The starting design was a 79-residue minibinder of three helices, set against an endosialidase from Eubacteriales, possibly a single domain of that enzyme. All structures and binding outcomes described here were computed, and none was measured in an assay.

Target sequence: MKLEKLISAAKGLLNFGDCESVEKQKQEGFELDGNIYNIKSHKEITRLEKNSYLLYESVPGTVVTDFCVGASEVTFTVNGVEPVQVTLGLEPDAEYRLLINSTQVGKVNANHSGKISFSLSFDAGAQKIKMEKK

Starting binder sequence: NSPRDDAIRRRLRELQNAFLFSETLIPSDADFIAYQKRVIGDLEGLAAIAGPKARREVESHLRLVKKVLVRYENPSFAN

The predicted pose of the binder on its target:
């Protein structure tokens, strides 16, 4: 699966990534709501930075749609070819309730750098992620 | 499915979910690398004693963890 653009926005939500290309695809300086995003993505990694800080990374690459970081929740849809580890850069030491396809699967904690990691597979297709801050 | 393979699948799920249910922070990339190396060792041990179907499941996750380790051991991978 492949987006028409490496990064775009619709209704204030970000769409980004490429999980098929052999060569890394890059776009810098994408602006949305006063923030600057840089994307690097291909079959081995998808990495999105916001204002030069990590926001989202997956190994291997993924395609992400409807990505939104709100005050108390993070939501997005993610798809890929192989199982991946997702890493988000959020508020240090914060705790979130993780839901996959509307089912609560557990709690995840950001480390002192704000990183949260978890794994996903795509055997059932694209995965809808919600993380609720607690 | 044998009782052994059922136990192996349960252990695999525990290793897959470790970050989901942990209240312990991993403070640095070096600690994360060390943790992932331990997970690799555990997965290799499970694969060595698993029947064919359980082994394929274990090896699928082992491939993921190895890819993640390569990413963290090579910071330029993300450049």
């Amino acid at each position: 699966m492949k987006l028409e653009k490496l990064i775009s926005a619709a209704k204030g939500l970000l769409n980004f990534g490429d999980c098929e290309s052999v060569e890394k695809q890059k776009q810098e300086g994408f602006e949305l709501d006063g923030n600057i995003y840089n994307i690097k993505s291909h079959k081995e990694i998808t990495r999105l930075e916001k204002n030069s800080y990590l926001l989202y990374e997956s190994v291997p690459g993924t395609v992400v749609t409807d990505f939104c970081v709100g005050a108390s929740e993070v939501t997005f849809t993610v798809n890929g070819v192989e199982p991946v580890q997702v890493t988000l850069g959020l508020e240090p030491d914060a705790e979130y309730r993780l839901l996959i396809n509307s089912t609560q699967v557990g709690k995840v904690n950001a480390n002192h750098s704000g990183k949260i990691s978890f794994s996903l597979s795509f055997d059932a297709g694209a995965q809808k992620i919600k993380m609720e801050k607690k | 499915n044998s009782p052994r393979d059922d136990a192996i699948r349960r252990r695999l799920r525990e290793l897959q979910n470790a970050f989901l249910f942990s209240e312990t922070l991993i403070p640095s990339d070096a600690d994360f690398i060390a943790y992932q190396k331990r997970v690799i060792g555990d997965l290799e041990g499970l694969a060595a004693i698993a029947g064919p179907k359980a082994r394929r499941e274990v090896e699928s996750h082992l491939r993921l963890v190895k890819k993640v380790l390569v990413r963290y051991e090579n910071p330029s991978f993300a450049n």

On binder helix 1, Leu20 and Phe21 lay against the target's strands, while Leu25 touched target Asn109, Asn111 and His112. On helix 3, Leu64 and Val68 covered target Val59, Pro83, Val84 and Gln85. Binder Asp29, Lys67 and Arg71 formed salt bridges with target Lys115, Glu82 and Glu57, respectively, and the binder's tail reached target Lys24, Glu44 and Ile45. Every change below was made to the binder.

## Mutant 1

Phenylalanine 21, which touched target Val105 and Gly106, was changed to leucine. Glutamate 23, with no steady contact, became arginine, and histidine 61, which grazed target Ser119, became tyrosine. The mutant was predicted to lose affinity, so the starting design remained the running best. Leu21 and Arg23 met target Val108 and Ser117, respectively, but the bonds to target Asn111 and Lys115 disappeared. No single change could be blamed.

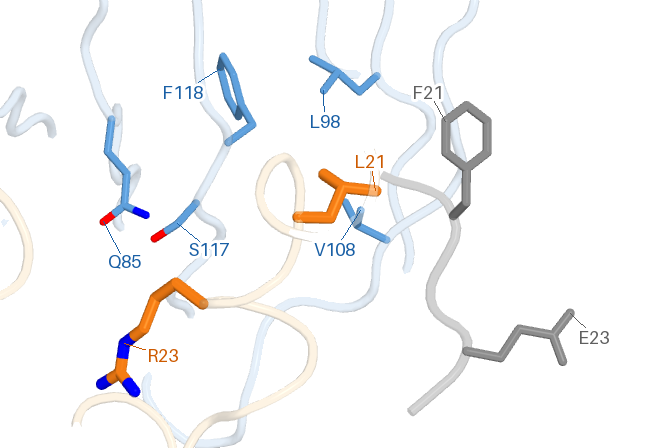
Phenylalanine 21 to leucine and glutamate 23 to arginine near target Leu98, Val108, Ser117 and Phe118, with the old binder overlaid on the new pose, old side chains gray, new ones orange and target residues blue. Only one of the repeated predictions is pictured each time, with dashes for its possible hydrogen bonds; the description keeps to bonds found in a majority of the models.

## Mutant 2

Leucine 20, resting on target Val108 and Phe118, was changed to isoleucine. Serine 22, which brushed target Asn109, became alanine, and asparagine 79, with a backbone hydrogen bond to target Lys24, became glutamine. Predicted binding was far tighter, and all three changes were carried forward.

The binder shifted. Ile20 touched target Val105 and made a backbone-to-backbone hydrogen bond with target Ser119, while Gln79 kept the tail's bond. Binder Phe21 added contacts with target Leu98, Val108 and Phe118. Fuller burial of its ring probably outweighed the loss of several polar contacts, though the credit belonged to the three changes together.

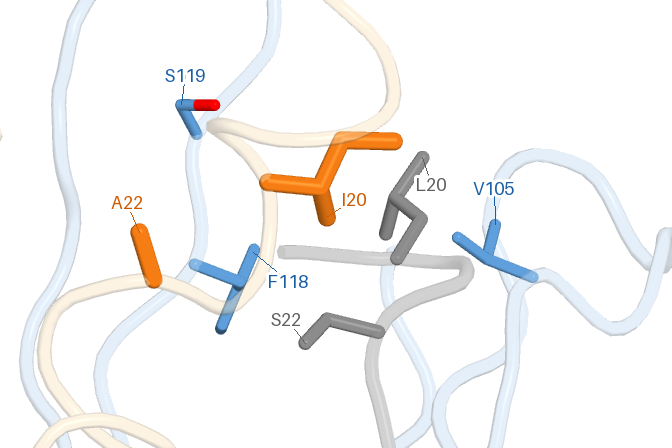
Leucine 20 to isoleucine and serine 22 to alanine near target Val105, Phe118 and Ser119, with the old binder overlaid on the new pose.

## Mutant 3

Alanine 78, lightly touching target Lys24, Lys40, Ile45, Arg47 and Glu57, was changed to aspartate. Predicted affinity weakened sharply. Asp78 formed a salt bridge with target Arg47 and a backbone hydrogen bond to target Lys40, but it sat near the like charge of target Glu57, and binder Phe77 lost contacts. Repulsion and a disturbed tail apparently cost more than the new bonds repaid.

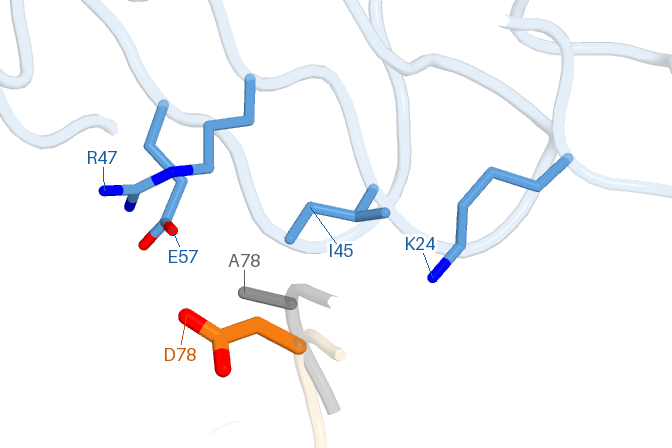
Alanine 78 to aspartate among target Lys24, Ile45, Arg47 and Glu57.

## Mutant 4

Phenylalanine 21, on the target's hydrophobic patch, was changed to leucine. Leucine 64, against target Pro83 and Val84, became glutamate, and arginine 71, paired with target Glu57, became glutamine. In the model, affinity fell steeply, and no reliable binding arrangement emerged. Shrinking the ring, putting charge on a nonpolar contact and removing a salt bridge could each have contributed.

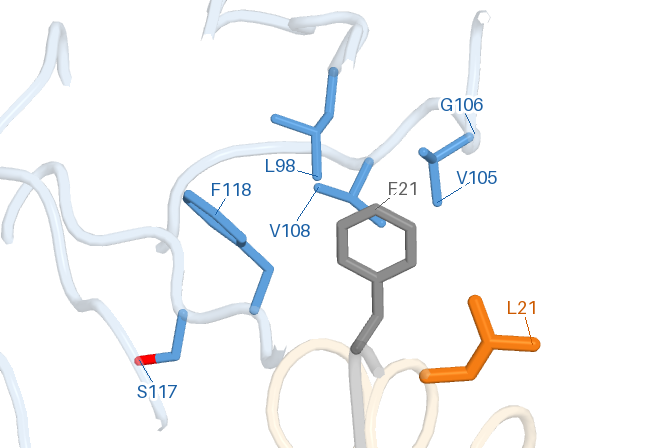
Phenylalanine 21 to leucine, overlaid on the earlier pose beside target Leu98, Val105, Val108 and Phe118.

## Mutant 5

Glutamate 23, hydrogen-bonded to target Ser117, was changed to threonine. Lysine 67 and arginine 71, paired with target Glu44 and Glu57, became isoleucine and methionine, respectively. The mutant was expected to lose much of its affinity and could not be placed with confidence. Neither hydrophobic replacement could form a salt bridge, a plausible cause that this combination did not isolate.

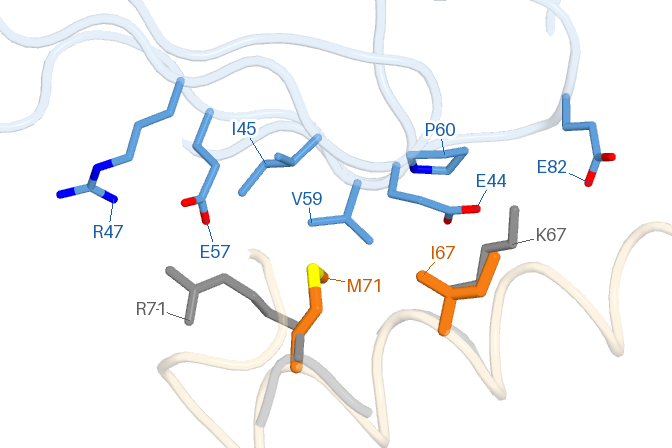
Arginine 71 to methionine and lysine 67 to isoleucine, overlaid on the earlier pose near target Glu44, Glu57, Val59 and Pro60.

## Mutant 6

Phenylalanine 21, touching target Leu98, Val105, Gly106, Val108 and Phe118, was changed to isoleucine. Predicted binding was far looser, with no dependable pose. Hydrophobicity alone seemed insufficient, since a short, branched side chain could hardly cover the same area as a flat ring.

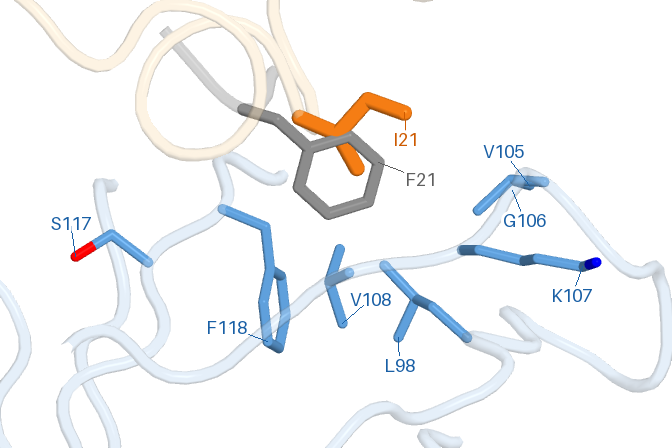
Phenylalanine 21 to isoleucine beside target Leu98, Val105, Gly106, Val108 and Phe118.

## Mutant 7

Glutamate 23, which lay against target Ser117 and hydrogen-bonded to it, was changed to leucine. Computed affinity weakened greatly, and the binder's placement became uncertain. Leucine offered no side-chain hydrogen bond, which probably suited this polar part of the target poorly.

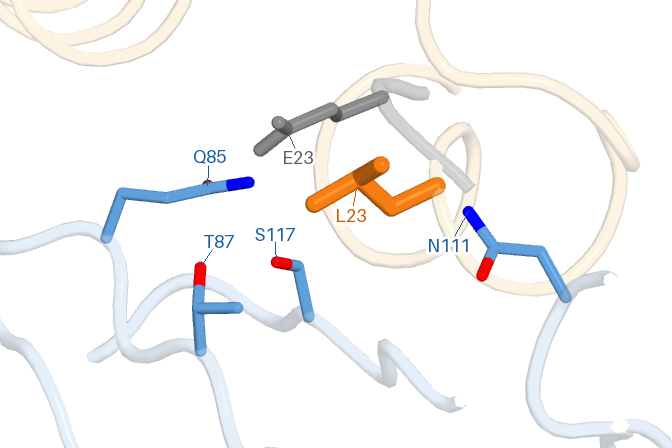
Glutamate 23 to leucine near target Gln85, Thr87, Asn111 and Ser117.

## Mutant 8

Lysine 67, which paired with target Glu44 and touched target Pro60, was changed to glutamate. The model indicated much lower affinity and gave no trustworthy pose. Reversing the charge presumably turned attraction into repulsion.

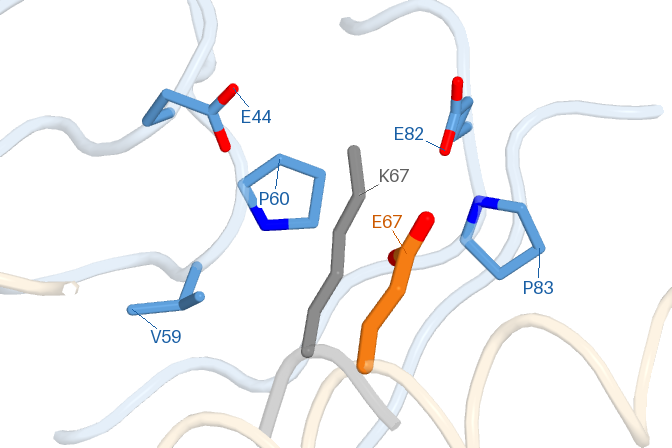
Lysine 67 to glutamate near target Glu44, Pro60 and Glu82.

## Mutant 9

Valine 68, resting on target Gln85, was changed to leucine. The mutant was predicted to gain affinity and became the running best. Leu68 reached target Val59 as well, and binder Tyr72 gained a hydrogen bond to target Gln85. The longer side chain probably filled the space between the two target strands better.

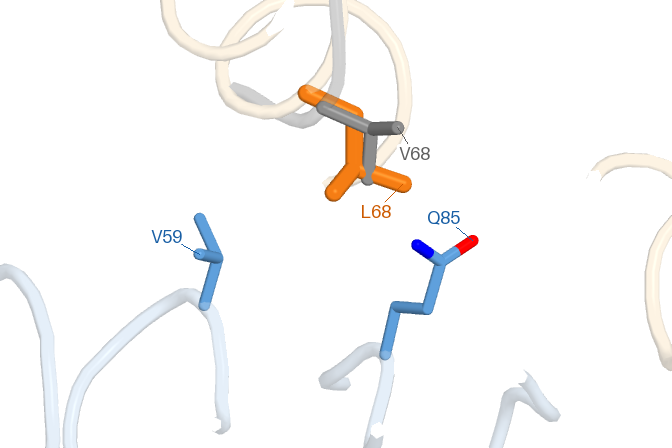
Valine 68 to leucine beside target Val59 and Gln85.

## Mutant 10

Phenylalanine 19, in only glancing contact with target Gln85 and Ser119, was changed to isoleucine. Predicted binding was far looser, and no convincing pose remained. Such light contacts did not explain so large an effect, although the ring may have supported the binder's own fold.

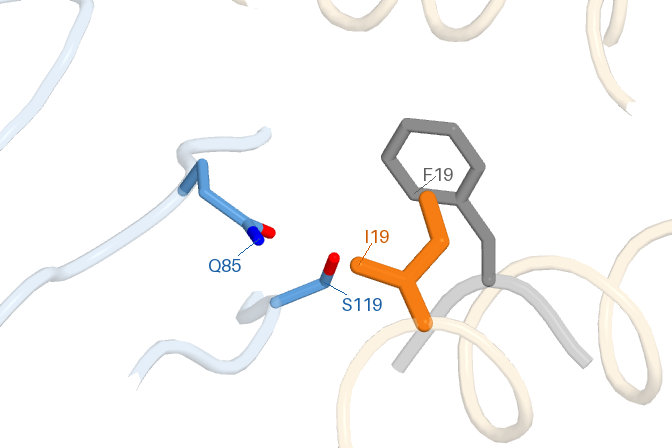
Phenylalanine 19 to isoleucine near target Gln85 and Ser119.

## Mutant 11

Alanine 48, with no steady contact, and serine 60, which skimmed target Glu82 and Pro83, were both changed to lysine. Leucine 68, on target Val59 and Gln85, reverted to valine. Computed affinity weakened sharply. Lys60 touched target Pro83 and formed a salt bridge with target Asp123, while Val68 no longer reached target Val59. The added salt bridge did not secure a gain, and the contacts left the size of the loss unexplained.

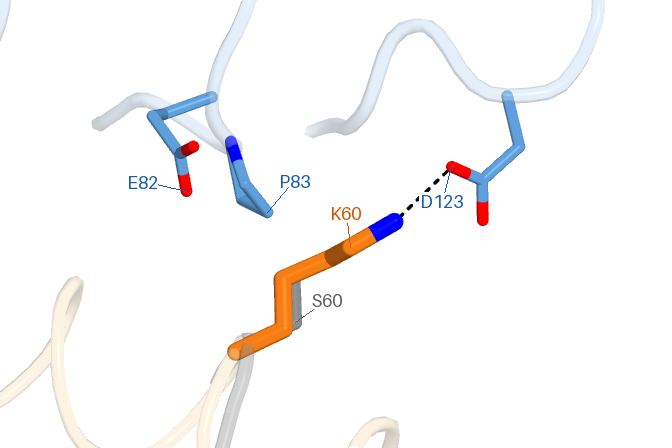
Serine 60 to lysine near target Glu82, Pro83 and Asp123.

## Mutant 12

Isoleucine 20, against target Val105, was changed to valine. Arginine 63, paired with target Glu82, and leucine 64, on target Pro83 and Val84, both became tyrosine. The model gave far lower affinity and no reliable placement. A salt bridge was removed and two bulky rings may have crowded the interface, but the effects could not be separated.

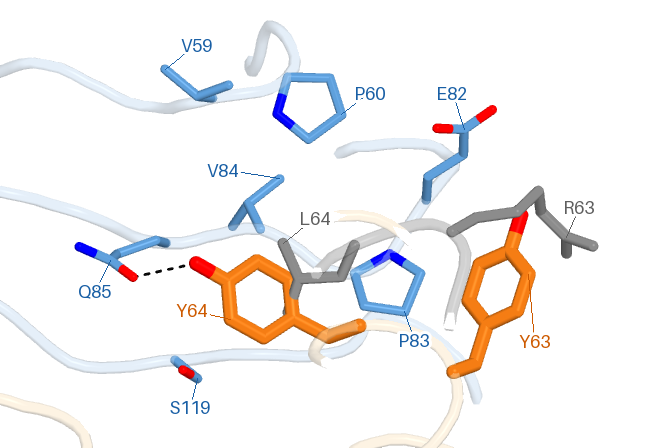
Leucine 64 and arginine 63 to tyrosine near target Glu82, Pro83, Val84 and Gln85.

## Mutant 13

Phenylalanine 21, spanning the target's hydrophobic patch, was changed to leucine, this time alone. The mutant was predicted to lose a great deal of affinity. Leu21 retained target Leu98, Gly106 and Val108 but gave up target Val105 and Phe118. As with isoleucine, the smaller side chain appeared unable to replace the ring.

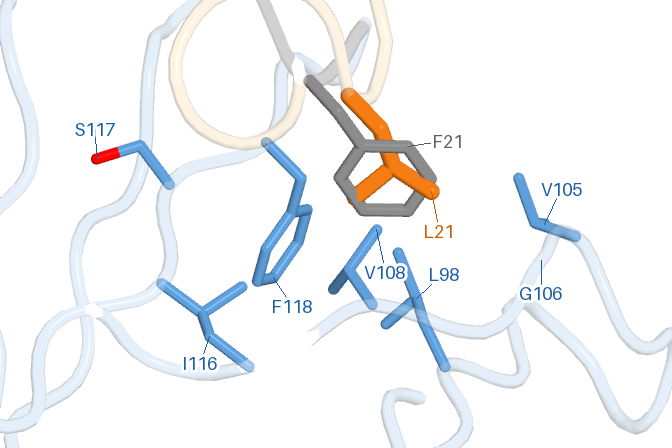
Phenylalanine 21 to leucine among target Leu98, Val105, Gly106, Val108 and Phe118.

## Mutant 14

Leucine 68, against target Val59 and Gln85, was changed to serine. Predicted binding was much looser. Ser68 scarcely reached target Gln85, and binder Phe21 lost contact with target Val105. A small polar residue probably left this space underfilled.

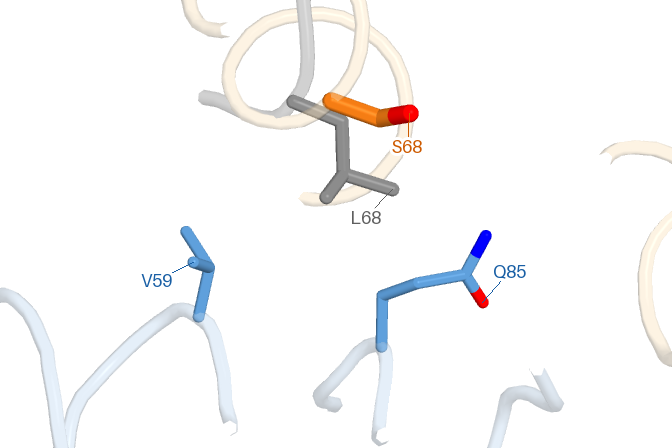
Leucine 68 to serine beside target Val59 and Gln85.

## Mutant 15

Glutamate 23, hydrogen-bonded to target Ser117, was changed to aspartate. Computed affinity stayed about the same, and the change was not kept. Asp23 still touched target Ser117 but bonded to target Gln85 instead, while binder Tyr72 lost its bond to that residue. Set beside the leucine result, this suggested that a polar group mattered more than its exact partner.

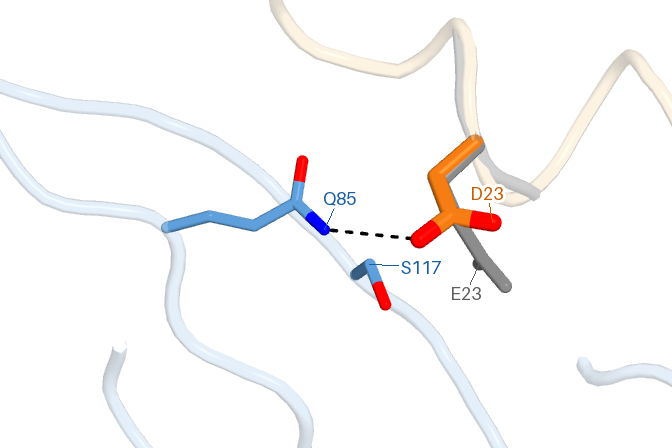
Glutamate 23 to aspartate near target Gln85 and Ser117.

## Mutant 16

Isoleucine 20, which touched target Val105 and bonded through its backbone to target Ser119, was changed to methionine. The model indicated lower affinity. Met20 kept the backbone bond but leaned on target Phe118, and neither it nor binder Phe21 touched target Val105. The compact isoleucine probably seated helix 1 better.

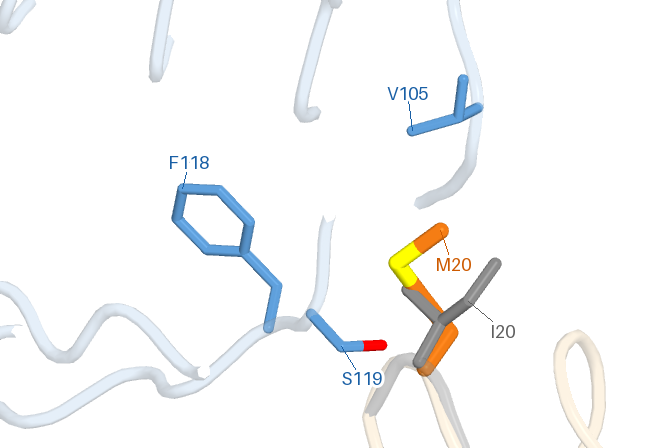
Isoleucine 20 to methionine near target Val105, Phe118 and Ser119.

## Mutant 17

Glutamine 36 and glycine 41, neither in steady contact with the target, were changed to alanine, and leucine 68, on target Val59 and Gln85, reverted to valine. The mutant was predicted to roughly match the running best, which was retained. Val68 again missed target Val59, and neither alanine made a steady contact. The alanines may have compensated by stabilizing helix 2, but this was not tested separately.

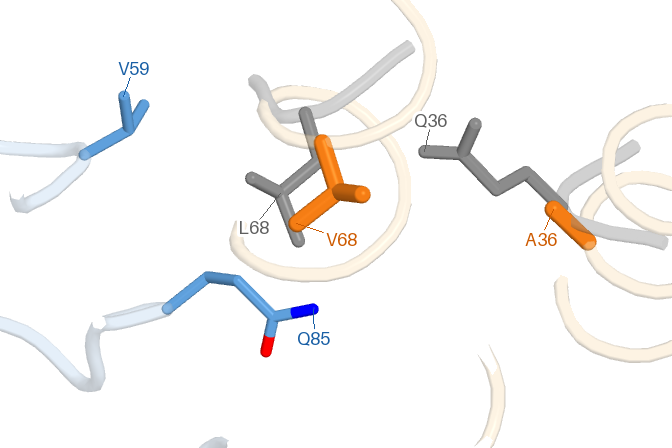
Leucine 68 to valine and glutamine 36 to alanine, with target Val59 and Gln85.

## Mutant 18

Phenylalanine 19, grazing target Gln85 and Ser119, leucine 25, on target Val108, and leucine 68, on target Val59 and Gln85, were all changed to methionine. Predicted binding was far looser, with no credible pose. Losing the ring at 19 may have sufficed, as in mutant 10, though the other two flexible side chains could also have fitted poorly.

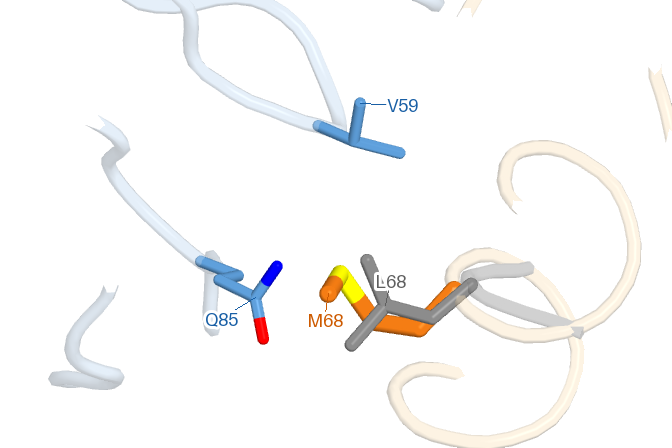
Leucine 68 to methionine, overlaid on the earlier pose beside target Val59 and Gln85.

## What the predictions favored

The best design was mutant 9, which carried leucine 20 to isoleucine, serine 22 to alanine, valine 68 to leucine and asparagine 79 to glutamine. It was predicted to bind far better than the starting design, with a confidently modelled interface.

Final binder sequence: NSPRDDAIRRRLRELQNAFIFAETLIPSDADFIAYQKRVIGDLEGLAAIAGPKARREVESHLRLVKKLLVRYENPSFAQ

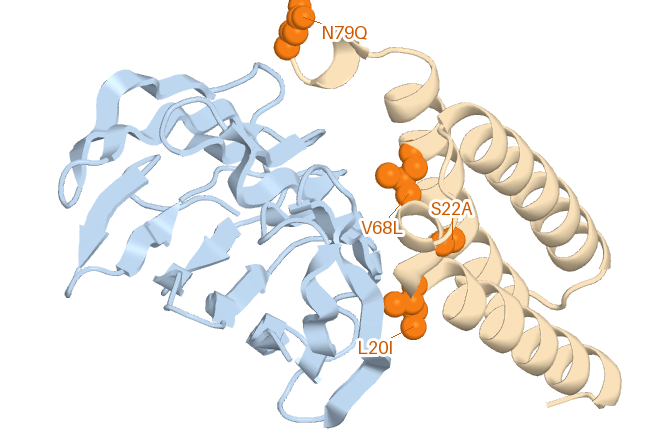
The whole final complex, with the target pale blue, the binder pale orange and side chains that differ from the start shown as orange spheres.

On helix 1, the predictions favored the aromatic Phe21 spread across target Leu98, Val105, Gly106, Val108 and Phe118. Beside it they favored Ile20 against target Val105, with its backbone bonded to target Ser119. Position 23 accepted either acidic residue near target Ser117, and Phe19 was worth keeping despite its sparse contacts.

On helix 3, they favored hydrophobic side chains flanked by positive charges. Leu64 covered target Pro83 and Val84, and Leu68 reached target Val59 and Gln85, although valine there was tolerated in one combination. Arg63, Lys67 and Arg71 paired with target Glu82, Glu44 and Glu57, respectively, but of these only Lys67 was tested alone. In the tail, Phe77 lay on target Glu44, Ile45 and Val59, next to the small, uncharged Ala78.

The predictions disfavored aliphatic replacements at 19 or 21, methionine at 20, leucine at 23, serine at 68, and negative charge at 67 or 78. An added salt bridge was no guarantee of better predicted binding, and a substitution as conservative as phenylalanine to leucine could be very costly.